# Changing an antibody Fv against Drosophila krasavietz

The target is the protein krasavietz (kra) from Drosophila melanogaster: KLHKAQASQEAKRELQQALIDDINDEKPYNEITSDIKDFSQRTNIPDHEIIVIIWSTIMSLGEWNKKEELVTDQAVRHLKNYCPLLQAFASTDRSELALILKVQEFCYENMNFMKAFQKIILLFYKTEVLSEEIILRWYKEGHSNKGKMHFLEQMRKFVEWLQSAEEESESE

The starting Fv, with heavy and light chains each numbered sequentially: VH: EVQLVESGAEVKKPGSSVKVSCKASGGTFSIYAISWVRQAPGQGLEWMGGIIPIFDEAKYAQKFQGRVTITADESTSTAYMELSSLRSEDTAVYYCARDSEWYFDYMDVWGQGTTVTVSS VL: QSALTQPASVSGSLGQSVTISCTGSSSDVGSYNYVSWYQQHPGKAPNLMIYEVSKRSGVSNRFSGSKSGNTASLTISGLQAEDEADYYCSSYTSSNTYVFGGGTKLTVL

Computed backbone of the complex, before any changes:
């Protein structure tokens, strides 16, 4: 079990480095997606673990401002460039929830990102990386305990908007 | 499809305040940033600030910090810009503009403009 | 504070091409700073023409955008009379503010 965990961790590091190399080589996202899918098949790493690695890799490429008020816009503009790649691996409810949970963890562990959570999730909603259904599921029951009260309060208005948006469309 | 309709022209005395409204129709309001841009006669465009309504989060150009207050009312799909301590150089056309996104990227829909004249 | 620099005016004859430049610092015109271009006819609100290097839907193929280093450019080919207007570049800077260039008056001769 320790041997399998060590081999799996090595495969994940190898994937991260391959992704960095592909990005530095300026490969088109469809080619990067194909490379990752081939790697996933060879190593049996499921999409819900792949998407987390993509997230971590993309965030490692940023040179983040220490000031909270500046880093949020920086992060959104950075992530916008990679939404097609993330979307390709947001293939199941599990992969979408894994992404939200990883973003929650990242914002909790990096204090300059504490107010960025809702804006990142809204970006992923608008770019169809995350579905309304999975965002609502995270809010209701799928969240972790990391900064729970802070992130639930942060998301409250957006969630209320999501729940009401269908009614506005139907009334017209 | 989305339209922005601003409130009517105003004539103000120096030292007073003006509040311009910007009502959105024909589209979604809350998840798009709204900016305020002014243009003095014969001058260029000048960004004053903007708001992201769903987060109730306003940002201001440094030049206007302390004199401008930008708010939004989601229930009426209306943004407001209030400029205080008016001076003659504040005479301008004030535009509201909707950003393409909830964050500030580029302004794809513009209101017709509100002329504010500051004279004694 | 930091301003985008545009020429005050440019002119061209019907059918010619013109290019309007927009130069800023790396914090105003860099990898995180998308440049947009707005056309404004007298007495009218600005109208978005170009977002980064992409045309807005419905904008003529005669308009194109490019960016190299800290300079963005708007090129208008096949000049027509209705192209006579003021043109502004804009970006959202790393300091979380929009900035506009000073504007360029295009005269069609």

Every structure and outcome here is a computed prediction, not a laboratory measurement.

## 1. Heavy F55W and S100D

Heavy F55W in CDR-H2 and heavy S100D in CDR-H3 leave the score as poor as before. Neither the start nor this variant is placed reliably on the target, so there are no contacts to interpret. Both changes are dropped.

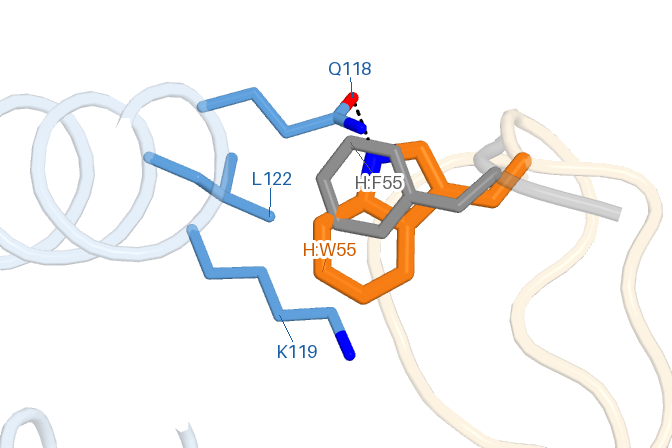
Heavy F55W near target Gln118, Lys119 and Leu122, with the old side chain gray, the new one orange and target residues blue. Dashes in these pictures mark polar contacts in a single prediction; the text goes by what most predictions agree on, which may be fewer bonds.

## 2. Heavy W102F

With heavy W102F in CDR-H3, predicted affinity increases greatly, and the change is kept. A defined pose appears, in which heavy Phe102 rests against target Leu122, Tyr125 and Phe158 and makes a backbone hydrogen bond to target Lys119. The smaller ring may fit this hydrophobic patch more easily than tryptophan does.

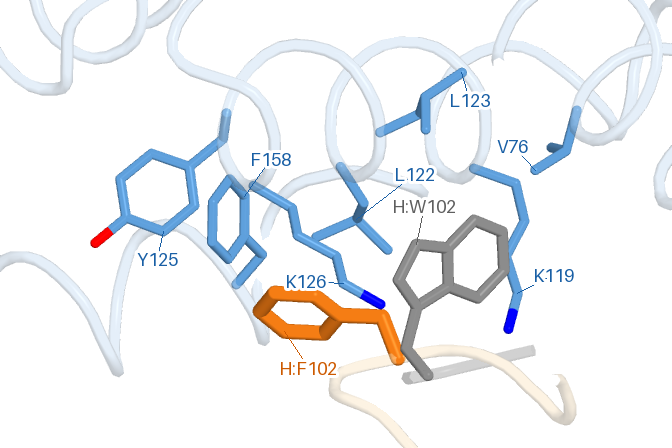
Heavy W102F among target Lys119, Leu122, Tyr125 and Phe158.

## 3. Heavy I54W and light N33D

Heavy I54W in CDR-H2 with light N33D in CDR-L1 is far inferior by the score to the best design so far, and neither is retained. The antibody adopts another pose. Heavy Ile54 lay against target Trp161, whereas the tryptophan meets target Leu122, Leu123 and Lys126. Light Asn33 grazed target Arg77, whereas the aspartate forms a salt bridge with target Arg156, near the like charge of target Glu160. This variant alone cannot separate the two changes.

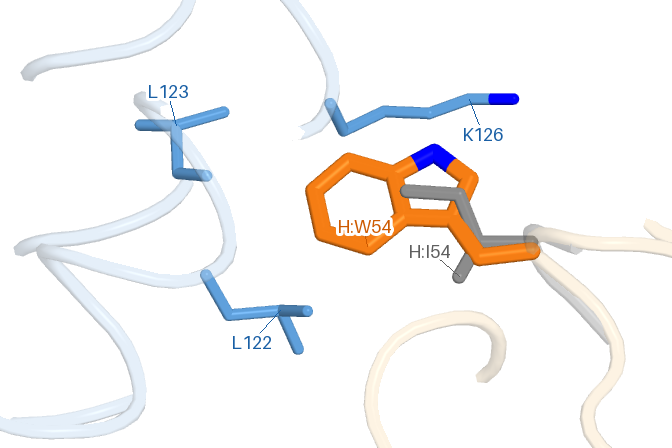
Heavy I54W by target Leu122, Leu123 and Lys126, with the old binder laid onto the new pose.

## 4. Light S94V

Light S94V in CDR-L3 is slightly superior by the score and is carried forward. Serine brushed target Leu70 and Arg77, and valine brushes only the arginine, so the contacts do not explain the small gain.

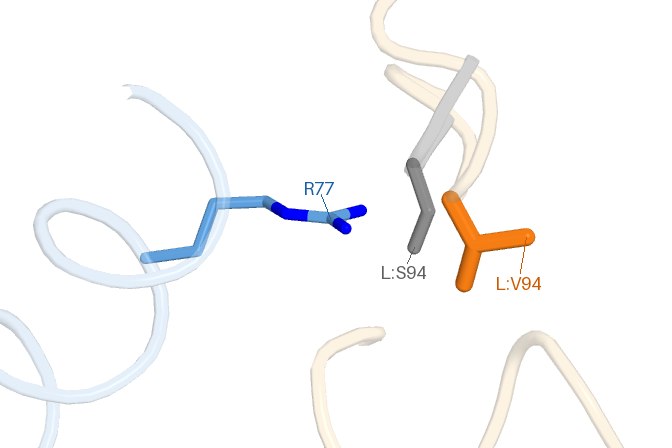
Light S94V beside target Arg77.

## 5. Light Y34D

After light Y34D in CDR-L1, predicted affinity is about unchanged, so the tyrosine stays. Its packing against target Lys80 gives way to a salt bridge, while heavy Ile54 loses contact with target Lys157. Lysine offers both a hydrocarbon stem and a charged tip, and the gains and losses may simply balance.

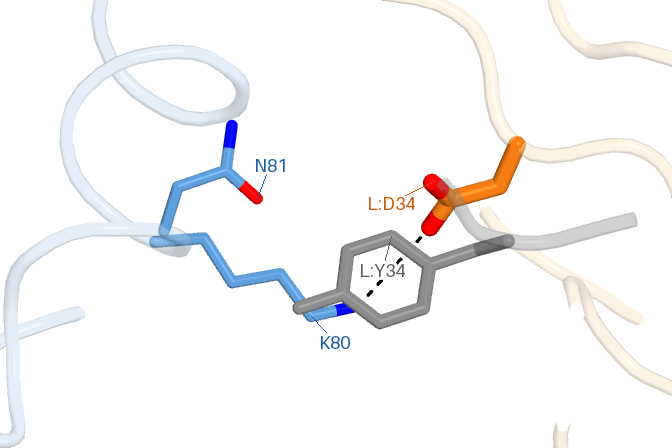
Light Y34D with target Lys80 and Asn81.

## 6. Heavy I54W and light V94S

Combining heavy I54W with the reversion light V94S is expected to give a much weaker binder, and the pair is discarded. No reliable pose remains. Since the reversion undoes only a slight gain, the tryptophan probably causes most of the loss in this background.

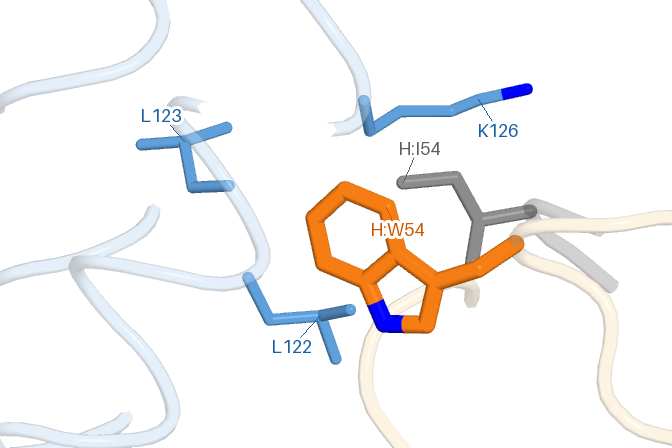
Heavy I54W near target Leu122, Leu123 and Lys126, with the old binder overlaid on the new pose.

## 7. Light T93A and V94G

Light T93A and V94G, both in CDR-L3, decrease predicted affinity and are not kept. The backbone hydrogen bond from light Thr93 to target Arg77 disappears, and neither new residue holds a steady contact. The pose shifts, bringing heavy Ser30 and Ile31 into new contacts but breaking the salt bridge from heavy Lys59 to target Asp73. Smaller residues, including flexible glycine, may loosen the loop.

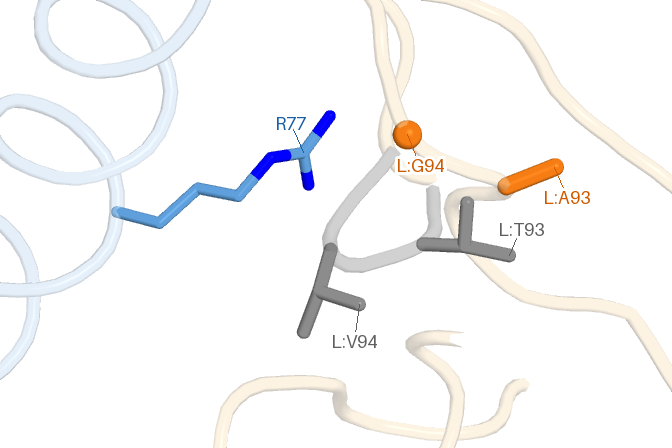
Light T93A and V94G beside target Arg77.

## 8. Heavy I54W and light K55N

Heavy I54W with light K55N in CDR-L2 scores about level with the best design so far, which remains variant 4. Like isoleucine, heavy Trp54 touches target Lys157 and Trp161. It adds packing against target Phe158, a hydrogen bond to target Gln118 and a backbone hydrogen bond to target Lys157. Losses elsewhere, including the bond between heavy Phe102 and target Lys119, may offset this. Light position 55 has no stable contact before or after.

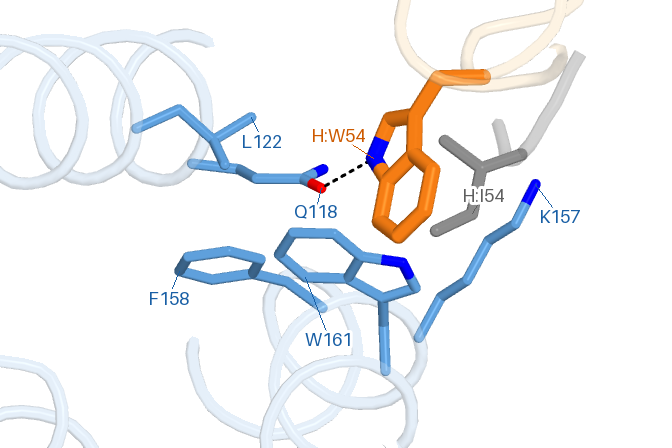
Heavy I54W among target Gln118, Lys157, Phe158 and Trp161.

## 9. Heavy I54W with light N33D, K55N and V94S

Heavy I54W together with light N33D, K55N and V94S is expected to give a stronger binder, and all four changes are adopted. Heavy Trp54 repeats its contacts from variant 8. Light Ser94 packs against target Arg77, which valine only skimmed. Light Asp33 just reaches target Asn81, to which light Ser31 gains a backbone hydrogen bond.

This sequence differs from the far inferior variant 3 only by light K55N. That change therefore seems to matter in this combination, although it makes no steady contact that would explain why.

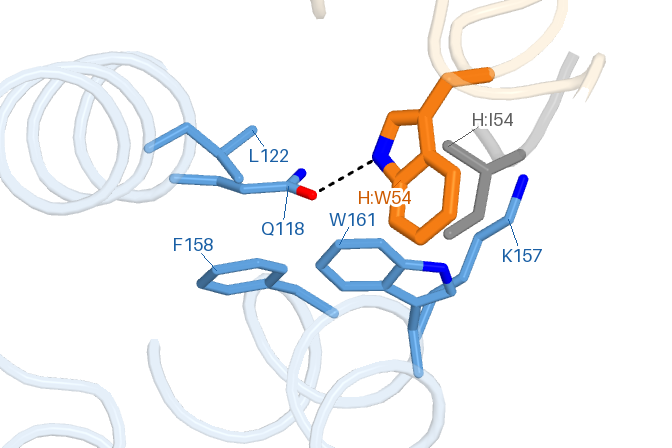
Heavy I54W with target Gln118, Leu122, Lys157, Phe158 and Trp161.

## 10. Heavy W54I and F55W with light S57P

Heavy W54I and F55W, plus light S57P in CDR-L2, are inferior by the score and are set aside. Heavy Ile54 still touches target Lys157 and Trp161 but lacks tryptophan's hydrogen bonds. Heavy Trp55 keeps target Leu122 and trades target Lys119 for Gln118, Lys157 and Phe158, while light Pro57 has no lasting contact. Moving the large ring one position along apparently fails to replace what is lost.

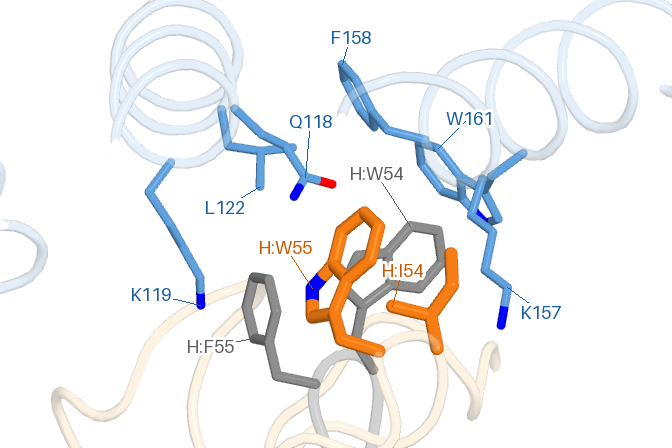
Heavy W54I and F55W near target Gln118, Leu122, Lys157, Phe158 and Trp161.

## 11. Heavy Y103W and light S57P

With heavy Y103W in CDR-H3 and light S57P, predicted affinity decreases sharply, and both are dropped. Heavy Tyr103 lay against target Val76, Leu123 and Lys126 and hydrogen-bonded to the backbone of target Lys119 and Leu123. Tryptophan is bulkier and lacks the hydroxyl, so it may not suit that site. In the altered pose it makes a backbone hydrogen bond to target Lys157, and light Pro57 grazes target Glu69.

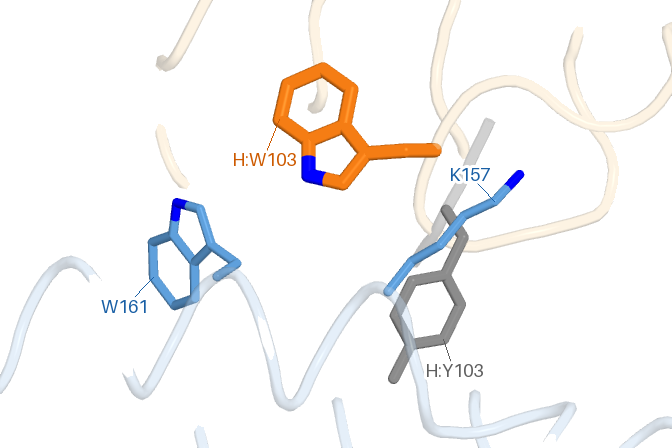
Heavy Y103W by target Lys157 and Trp161, with the old binder laid onto the new pose.

## 12. Light E52Y

Light E52Y in CDR-L2 is expected to give a weaker binder, so the glutamate stays. Its salt bridge with target Lys80 becomes a hydrogen bond and packing. The charge appears to matter here, since even a new salt bridge between heavy Glu74 and target Lys157 does not compensate.

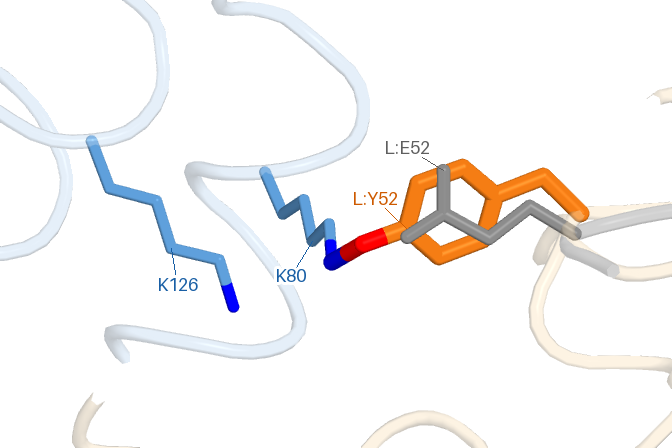
Light E52Y with target Lys80 and Lys126.

## 13. Heavy W54I and F102W with light S57P

The reversions heavy W54I and F102W, joined by light S57P, are probably inferior by the score and are not retained. Heavy Trp102 reaches beyond target Leu122 to Lys119, Phe158 and Trp161, but heavy Ile54 keeps only target Trp161. The pose shifts, and heavy Ser100 loses its hydrogen bond to target Lys126. The extra bulk in CDR-H3 may come at the expense of neighboring contacts.

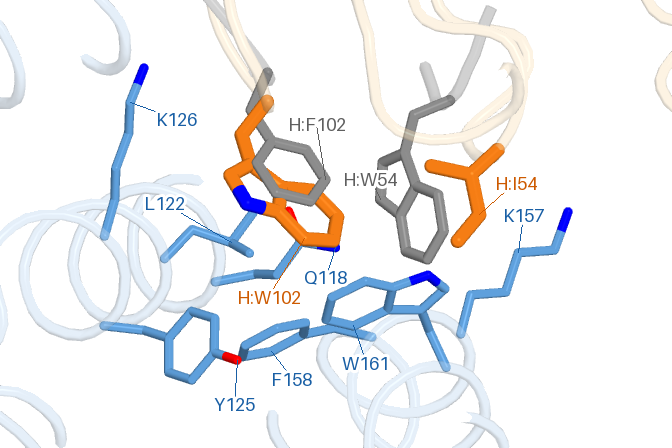
Heavy W54I and F102W among target Leu122, Lys126, Phe158 and Trp161.

## 14. Light S57P

Light S57P alone leaves predicted affinity essentially unchanged and is not adopted. Neither residue steadily touches the target. Elsewhere, light Tyr92 gains contact with target Arg77, and light Tyr34 loses target Lys80. This neutrality suggests that the heavy changes drive the outcomes of variants 10, 11 and 13.

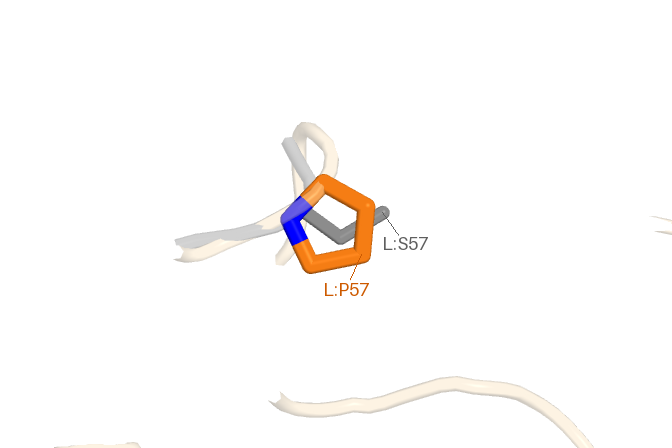
Light S57P, with no target residue near enough to draw.

## What the predictions favor

The best design overall is variant 9, carrying heavy I54W and W102F with light N33D and K55N: VH: EVQLVESGAEVKKPGSSVKVSCKASGGTFSIYAISWVRQAPGQGLEWMGGIIPWFDEAKYAQKFQGRVTITADESTSTAYMELSSLRSEDTAVYYCARDSEFYFDYMDVWGQGTTVTVSS VL: QSALTQPASVSGSLGQSVTISCTGSSSDVGSYDYVSWYQQHPGKAPNLMIYEVSNRSGVSNRFSGSKSGNTASLTISGLQAEDEADYYCSSYTSSNTYVFGGGTKLTVL

It is far superior to the start by the score, and its interface is predicted with moderate confidence.

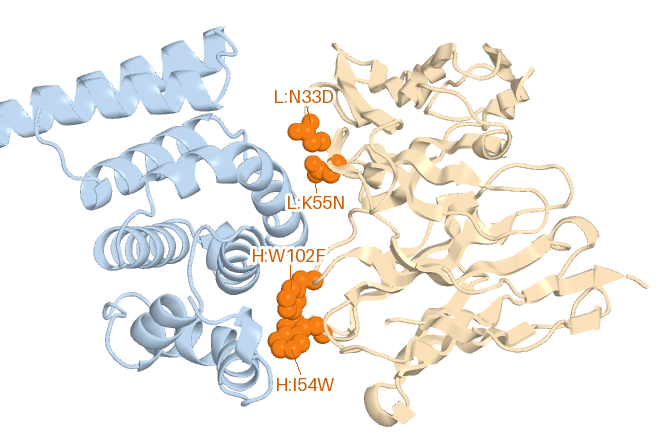
The final complex, with the target pale blue, the binder pale orange and side chains that differ from the start as orange spheres.

The predictions favor specific aromatic residues against the target's helices: heavy Phe102 on target Leu122, heavy Phe55 on target Lys119 and Leu122, and heavy Tyr103 where it can both pack and hydrogen-bond to the target backbone. Heavy Trp54 suits target Lys157, Phe158 and Trp161, but settles there only in variants that also carry light Asn55.

Around this core, the predictions favor complementary charges. Light Glu52 and heavy Asp105 pair with target Lys80, heavy Glu57 with target Lys119, and heavy Lys59 with target Asp73, although only light Glu52 is tested directly. Light Tyr32, Tyr34, Thr93 and Ser94 surround target Arg77, and light position 34 also tolerates aspartate in the background tried.

They disfavor tryptophan at heavy 102 or 103, tyrosine in place of the charge at light 52, and shrinking light 93 and 94 together.